Student: How does a small helical binder hold on to exposed hydrophobic side chains that have charged residues close by? That is the problem posed by this site on a late embryogenesis abundant protein from Rikenellaceae.

The target sequence is: MRKFLLYLLLLAAAVSATSCRRAVEKAQRNIRFEGIEKIERQGLTGAEMVVRVMNNTGYKLQLGMAEIDIDYAGGRVGTIVLREPVEVPRRTTGSFRTLWRVKISDPLALYVLLRKVEAGDLSQIGVAYALEGRGGPAPVKISHDRMPLSEFLNTFGLTLQDVKNQLK

The starting minibinder, our first incumbent, is: LSKEDVEDFFRMMDELADEAENEEDFEELLEMAESFVKKFLRRLEEEGGENAEEIARFLIREYERFRRMVREKMERVRRRERRR

In silico complex, binder last:
């Protein structure tokens, strides 16, 4: 089963939020993550994720760095990192190819995590993330400390079933 | 932890080895398998149990089988590179 690495990639959702209050309010109206069309493994530790993004602003969006940390029972399982910068042109809604690399710190913990996910038990899985990029000329940094996987999914408007459907 | 867990892990590792394309990939797989084995044995020692020794022996047998298979695949890659 090649699904094991792909579970970690579910968590690579793009977020249009910014650190400035005004920018956050504007971004919510005009920048939207609209879903994941495809997740596909690329070699041993690589993955492609095709995401839909709406950029209804007059400036391009650039994602230069992204890191998603996955923990199980308080220990680090692995890290998913963006391989190449991503750009979303101004006034563009569409599908964007994103490339990721998975670094595994604890293969036993990964195995246990994957069995829990297959059984529907997400209770001990934690996620932290950091994103860096630009909206036009403005630098943007977004990060969040470890949160439960269920809270992470809710933050991006996803359910456990959405995750399972993408991994069929 | 059980024999089924060992079987499941190495089945996954075998699938990954079939997809590996270069020596670097195989080296990563060997490192991953070694890490799994060390952590699994530590967990068995901490938990104990009636079957811990049997499971540990099975784990080592599967690990040695996996290592041999990967080293054979690595040698095939090395032979192709020498012929270029």
């Amino acid at each position: 089963m090649r699904k094991f690495l792909l579970y970690l990639l579910l968590l690579a959702a793009a977020v249009s939020a910014t650190s400035c209050r005004r920018a956050v309010e504007k971004a919510q109206r005009n920048i939207r993550f609209e879903g994941i069309e495809k997740i596909e493994r690329q070699g041993l530790t690589g993955a492609e994720m095709v995401v839909r993004v709406m950029n209804n602003t007059g400036y391009k969006l650039q994602l230069g760095m992204a890191e998603i940390d996955i923990d199980y029972a308080g220990g680090r399982v692995g890290t998913i990192v963006l391989r190449e910068p991503v750009e979303v042109p101004r006034r563009t809604t569409g599908s964007f190819r994103t490339l990721w690399r998975v670094k595994i710190s604890d293969p036993l913990a990964l195995y246990v995590l994957l069995r829990k996910v297959e059984a529907g038990d997400l209770s001990q899985i934690g996620v932290a993330y950091a994103l860096e990029g630009r909206g036009g000329p403005a630098p943007v940094k977004i990060s969040h400390d470890r949160m439960p996987l269920s809270e992470f999914l809710n933050t991006f408007g996803l359910t456990l079933q959405d995750v399972k459907n993408q991994l069929k | 932890l059980s024999k089924e867990d060992v079987e499941d892990f190495f089945r996954m590792m075998d699938e990954l080895a079939d997809e590996a394309e270069n020596e670097e990939d195989f080296e990563e797989l060997l490192e991953m398998a070694e890490s799994f084995v060390k952590k699994f044995l530590r967990r068995l020692e901490e938990e104990g149990g009636e079957n811990a020794e049997e499971i540990a022996r099975f784990l080592i047998r599967e690990y040695e089988r996996f290592r041999r298979m990967v080293r054979e695949k690595m040698e095939r890659v090395r032979r192709r590179e020498r012929r270029r």

Tutor: It has to cover nonpolar surface while leaving the charges access to water or a partner. Every complex here is a computed model, so contacts and binding outcomes alike are predictions rather than measurements.

Student: Choose one label for the binder replacement Phe36→Val: beneficial, detrimental, or neutral.

Tutor: Detrimental, and predicted to be severely so. Phe36, in the binder's second helix, rests against target Pro107 and Leu108, and the variant has no reliable bound arrangement. Valine is probably too short to cover what the ring covers.

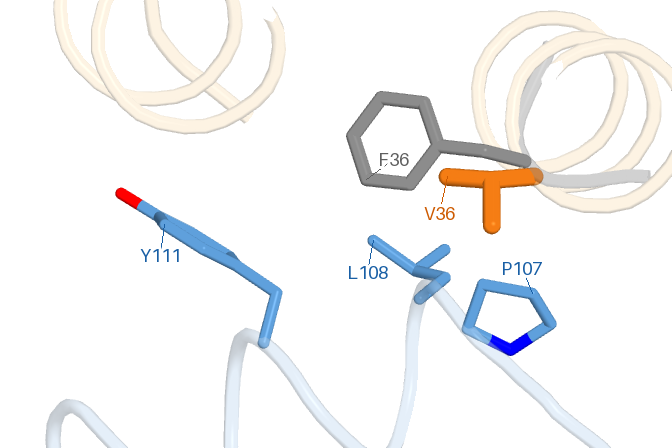
Phe36→Val overlaid on the incumbent's pose, with the old side chain gray, the new one orange, and target Pro107, Leu108 and Tyr111 blue. Only one of the repeated predictions is pictured each time, with dashes for its possible hydrogen bonds; the discussion ignores those that don't recur across predictions.

Student: True or false: the Asp25→Glu/Met32→Asn/Phe36→Leu variant would outperform the incumbent in binding the target.

Tutor: False, it is predicted to underperform badly. The original residues, all in the second helix, meet target Leu44, Pro107, and the Pro107–Leu108 pair, respectively. The variant cannot be placed with confidence. Losing hydrophobic cover around the proline is a plausible cause, but no single replacement can be blamed.

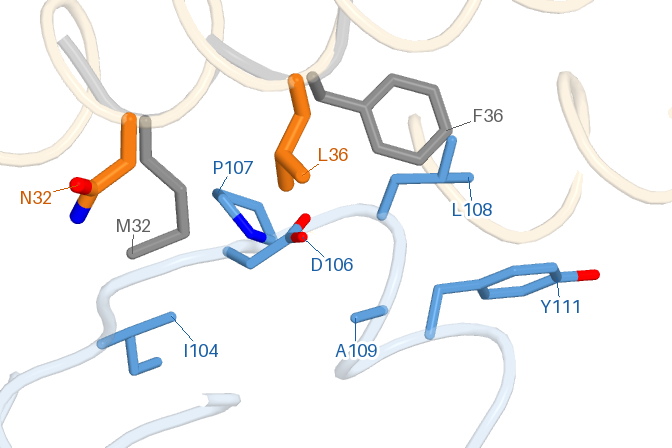
Met32→Asn/Phe36→Leu overlaid on the incumbent's pose, near target Ile104, Pro107, Leu108 and Tyr111.

Student: Would the Asp5→Lys variant bind the target less well than the incumbent?

Tutor: Yes, far less well in the prediction. Asp5, in the binder's first helix, lies against target Tyr111, hydrogen-bonds to it, and forms a salt bridge with target Arg115. With lysine, no convincing complex emerges, perhaps because a positive charge now faces the arginine.

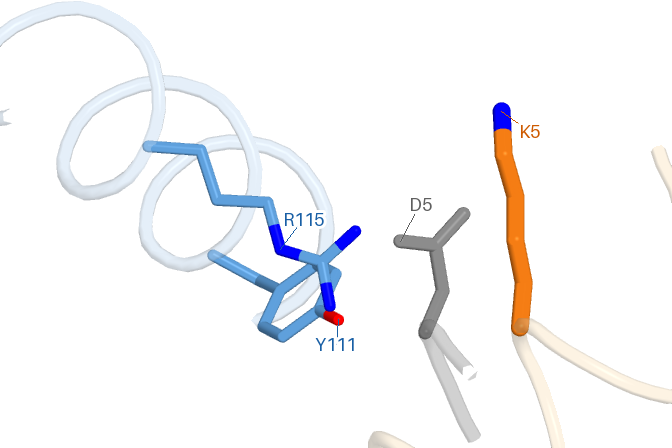
Asp5→Lys beside target Tyr111 and Arg115.

Student: Say what Leu29→Ala does to the interaction with the target.

Tutor: Nothing notable; the modelled interaction holds, and the incumbent stays. Leu29 in the binder's second helix presses against target Leu44, which alanine only grazes. Full contact from this position appears dispensable, possibly because binder Leu16 and Asp25 also meet that leucine.

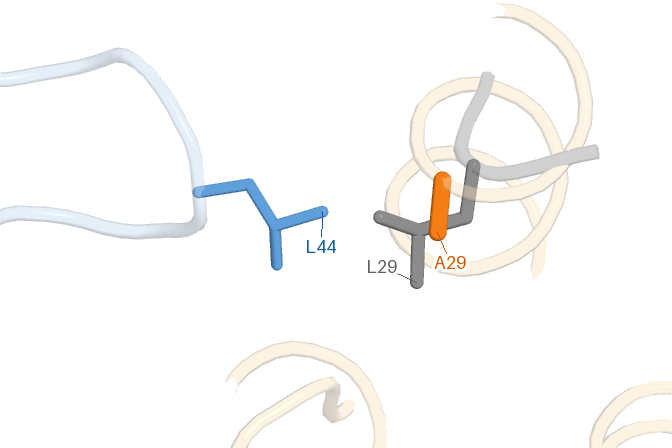
Leu29→Ala beside target Leu44.

Student: Can you tell me whether Asp8→Glu/Glu28→Lys/Phe36→Val damages the interface?

Tutor: Yes, predicted binding suffers greatly, with no dependable docking. In the incumbent, Asp8 touches and hydrogen-bonds to target Tyr111, while binder Glu28 brushes target Leu44 and Thr45. Phe36→Val is very damaging alone and could account for the result, so we learn little about the other two.

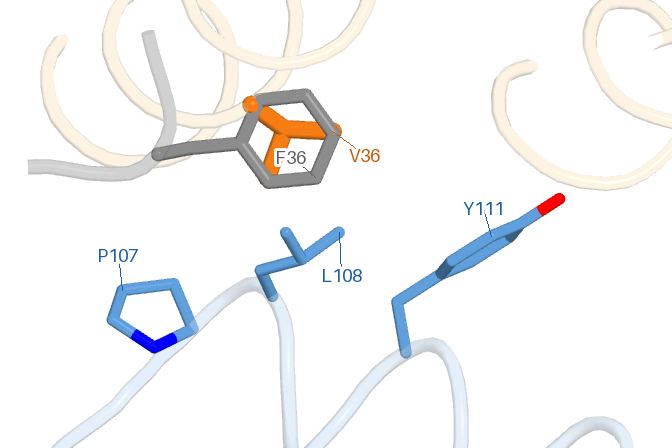
Phe36→Val beside target Pro107, Leu108 and Tyr111.

Student: Is Glu15→Pro/Lys39→Val/Phe40→Leu beneficial, detrimental, or neutral?

Tutor: Strongly detrimental, by prediction. Binder Glu15 meets target Met1, binder Lys39 lies along target Asp106 and Leu108, and binder Phe40 just reaches that leucine. The variant's placement is uncertain. Proline may disrupt the first helix, and the smaller residues may uncover the leucine, but these effects cannot be separated.

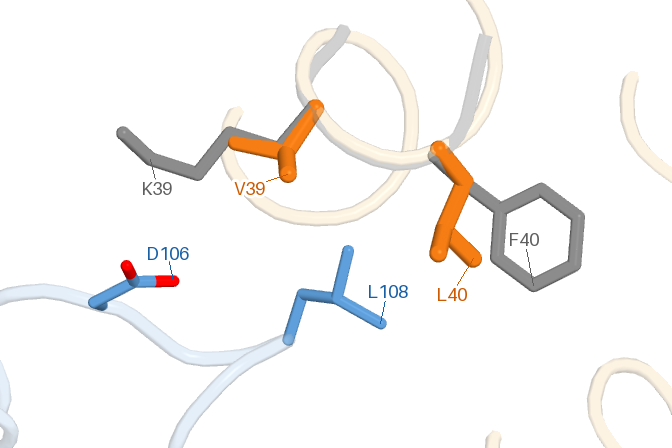
Lys39→Val/Phe40→Leu overlaid on the incumbent's pose, near target Asp106 and Leu108.

Student: True or false: Asp5→Gln would outperform the incumbent.

Tutor: False, it is expected to fall far short, with no trustworthy complex. Glutamine can hydrogen-bond, but it cannot replace the salt bridge to target Arg115. Since neutral and positive replacements both fare poorly, aspartate's charge or compact shape probably matters here.

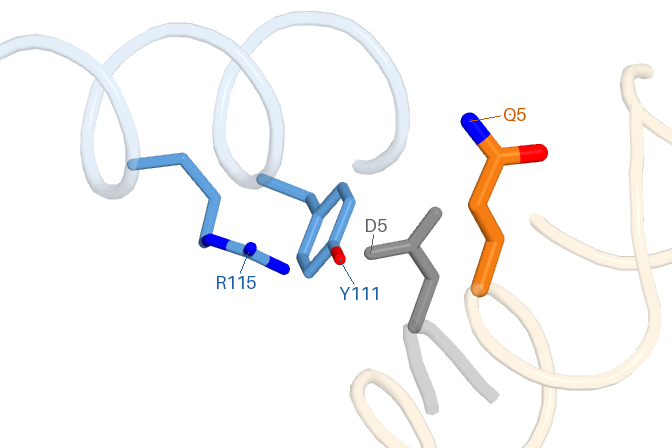
Asp5→Gln beside target Tyr111 and Arg115.

Student: Would Leu29→Arg bind less well than the incumbent?

Tutor: Yes, predicted binding is much weaker, and the model settles on no clear arrangement. Alanine is tolerated here, so reduced contact with target Leu44 is an unlikely explanation. More probably, a bulky charged group suits this hydrophobic spot poorly.

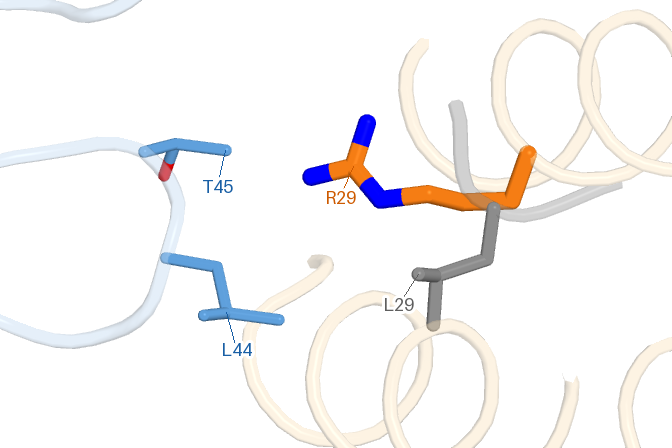
Leu29→Arg beside target Leu44 and Thr45.

Student: Say what Phe9→Ala/Asp25→Gln/Lys39→Leu does to the interaction.

Tutor: It loosens the modelled interaction drastically. Binder Phe9 skims target Pro107 and Tyr111, binder Asp25 meets target Leu44, and binder Lys39 meets target Asp106 and Leu108. The variant offers no credible contacts to compare. Removing a ring from the first helix or a positive charge near the target's aspartate could each contribute.

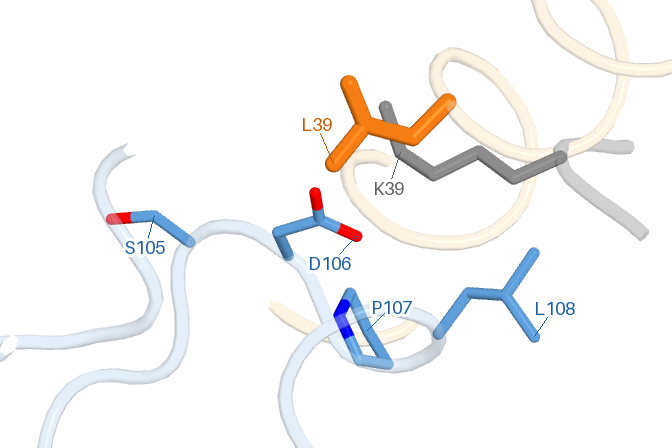
Lys39→Leu beside target Ser105, Asp106, Pro107 and Leu108.

Student: Can you tell me whether Met32→Ile damages the interface?

Tutor: No, it is predicted to benefit binding, and this variant becomes the incumbent. Both side chains sit against target Pro107 from the second helix, so the contacts alone do not explain the gain. Branched, less flexible isoleucine may offer the proline ring a firmer surface.

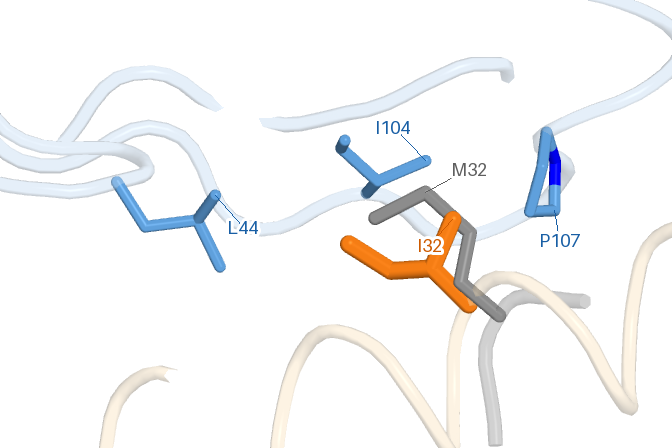
Met32→Ile beside target Leu44, Ile104 and Pro107.

Student: Choose one label for Ala20→Met: beneficial, detrimental, or neutral.

Tutor: Beneficial in the prediction, so it joins Ile32 in the new incumbent. Alanine, in a binder loop, makes no lasting contact with the target, whereas methionine reaches target Gly43 and Leu44. Its long nonpolar side chain probably covers surface that alanine leaves open.

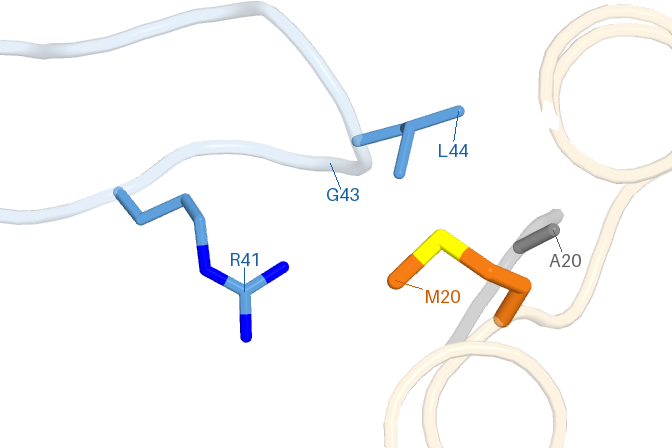
Ala20→Met beside target Arg41, Gly43 and Leu44.

Student: True or false: Arg76→Glu would outperform this incumbent.

Tutor: False, the two are predicted to tie, so the incumbent stays. Neither residue engages the target from this position in the third helix, which may be why reversing the charge is tolerated. Binder Asp25 loses its contact with target Leu44, at no evident cost.

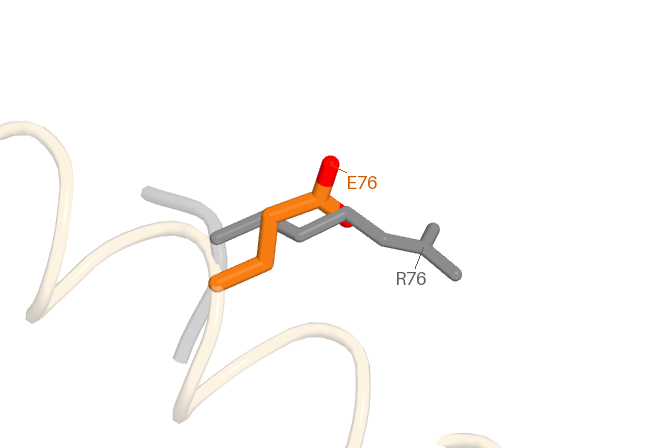
Arg76→Glu, with no target residue close enough to draw.

Student: Would Met12→Ile bind less well than the incumbent?

Tutor: No, about as well by prediction, and it is not carried forward. In the incumbent's first helix, Met12 leans on target Tyr111. Isoleucine has no persistent target contact, and binder Asp25 again parts from target Leu44. Neither contact seems essential.

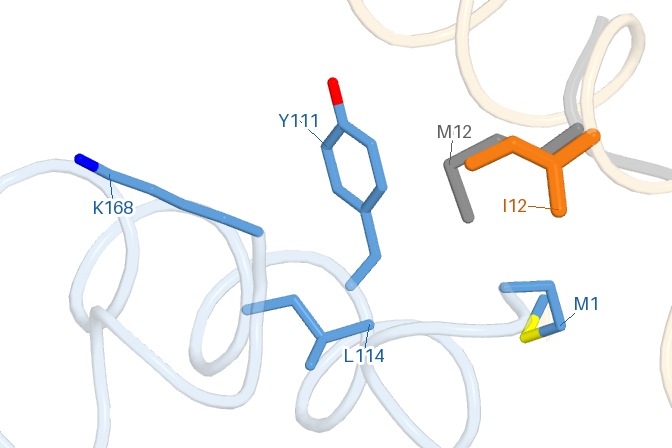
Met12→Ile with target Met1, Tyr111, Leu114 and Lys168.

Student: What does Lys38→Arg do to the interaction?

Tutor: Nothing notable; the computed interaction holds, and lysine stays. Although this position is in the second helix, neither side chain keeps in touch with the target, and the charge is unchanged.

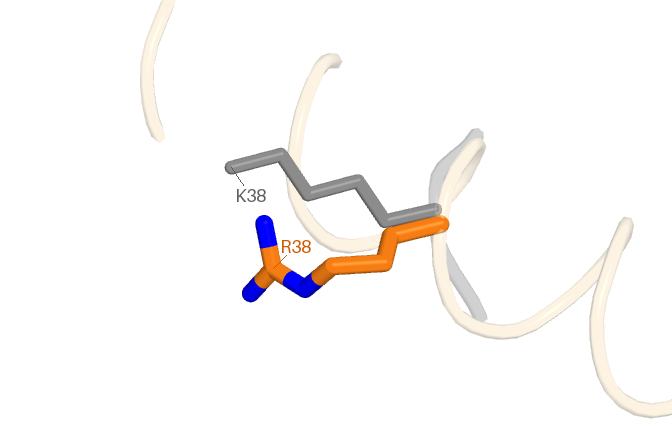
Lys38→Arg, with no target residue near enough to show.

Student: Can you tell me whether Leu16→Phe/Phe36→Trp/Arg43→Glu damages the interface?

Tutor: Yes, binding is expected to suffer heavily, and no well-defined complex appears. Binder Leu16 meets target Leu44, binder Phe36 now spans target Pro107, Leu108 and Tyr111, and binder Arg43 grazes target Leu108. Larger rings may crowd these surfaces, though the charge reversal could also matter.

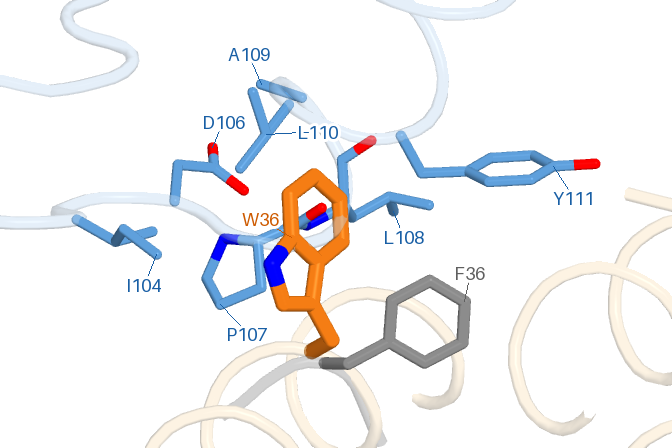
Phe36→Trp overlaid on the incumbent's pose, near target Ile104, Pro107, Leu108 and Tyr111.

Student: Which label fits Glu15→Arg/Leu29→Met/Asn51→Asp: beneficial, detrimental, or neutral?

Tutor: Beneficial, the prediction says, and all three enter the incumbent. Binder Glu15 has no stable target contact by this stage, while arginine lightly touches target Lys168. Methionine preserves leucine's contact with target Leu44, and binder loop position 51 engages the target in neither form. Elsewhere, binder Glu28 gains contact with target Thr45, and binder Met12 leaves target Tyr111. The interface may settle a little differently, but no replacement can take individual credit.

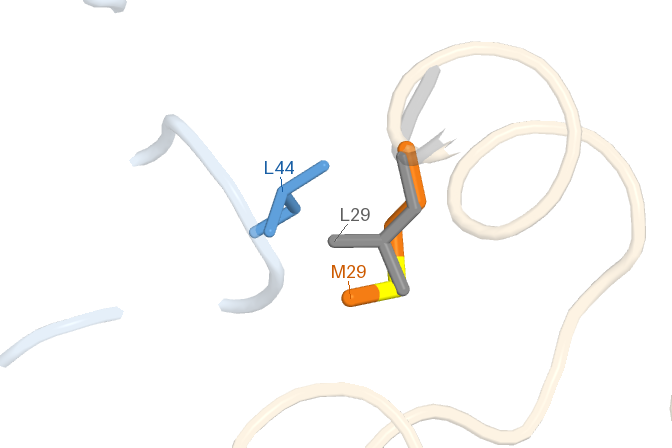
Leu29→Met beside target Leu44.

Student: True or false: Lys38→Arg, made on this new incumbent, would outperform it.

Tutor: False, the predicted result is another tie, and lysine is retained. Both side chains still lack a regular target partner. Binder Phe9 loses its contact with target Tyr111, with no apparent penalty.

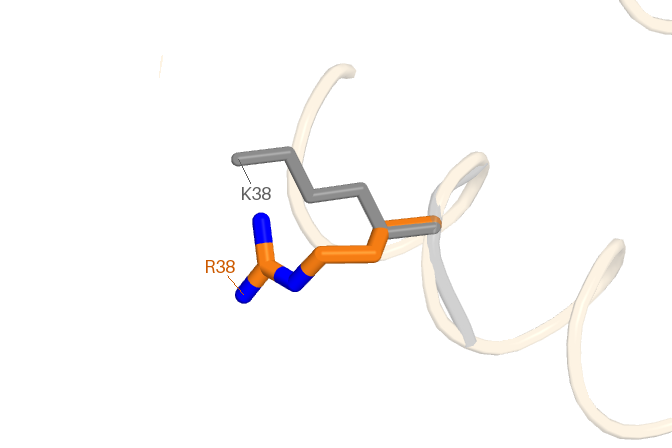
Lys38→Arg, with no target residue within drawing range.

Student: Which design is best overall?

Tutor: The one carrying Glu15→Arg/Ala20→Met/Leu29→Met/Met32→Ile/Asn51→Asp. It is predicted to bind far better than the starting design, and its interface is modelled with confidence.

Its sequence is: LSKEDVEDFFRMMDRLADEMENEEDFEEMLEIAESFVKKFLRRLEEEGGEDAEEIARFLIREYERFRRMVREKMERVRRRERRR

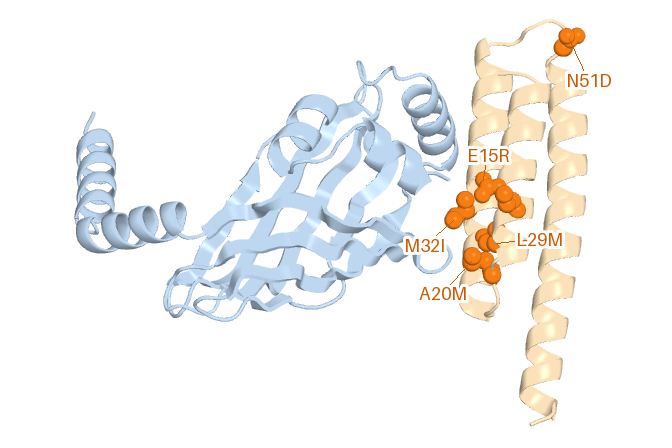
The whole final complex, with the target pale blue, the binder pale orange, and side chains that differ from the start as orange spheres.

Student: What does this target want from a binder?

Tutor: The predictions favor nonpolar cover in two regions. Around target Pro107 and Leu108, they favor phenylalanine at binder position 36 and isoleucine at 32, which in the final design also reaches target Ile104. Binder Ser35, Lys39, Phe40 and Arg43 add surrounding contact. Around target Leu44, they favor a long nonpolar side chain at binder position 20, alongside binder Leu16 and an uncharged residue at 29, where alanine, leucine and methionine are all accommodated.

Acidic binder residues supply the polar links. In the final model, binder Asp5 and Asp8 hydrogen-bond to target Tyr111, with Asp8 now making the salt bridge to target Arg115. Binder Glu19 pairs with target Arg41, and binder Glu28 with target Arg101.

The predictions argue most directly against valine at binder position 36, lysine or glutamine at 5, and arginine at 29. Leucine or tryptophan at 36, nonpolar replacements at 39 and proline in the first helix are also suspect, though that evidence comes only from combined replacements.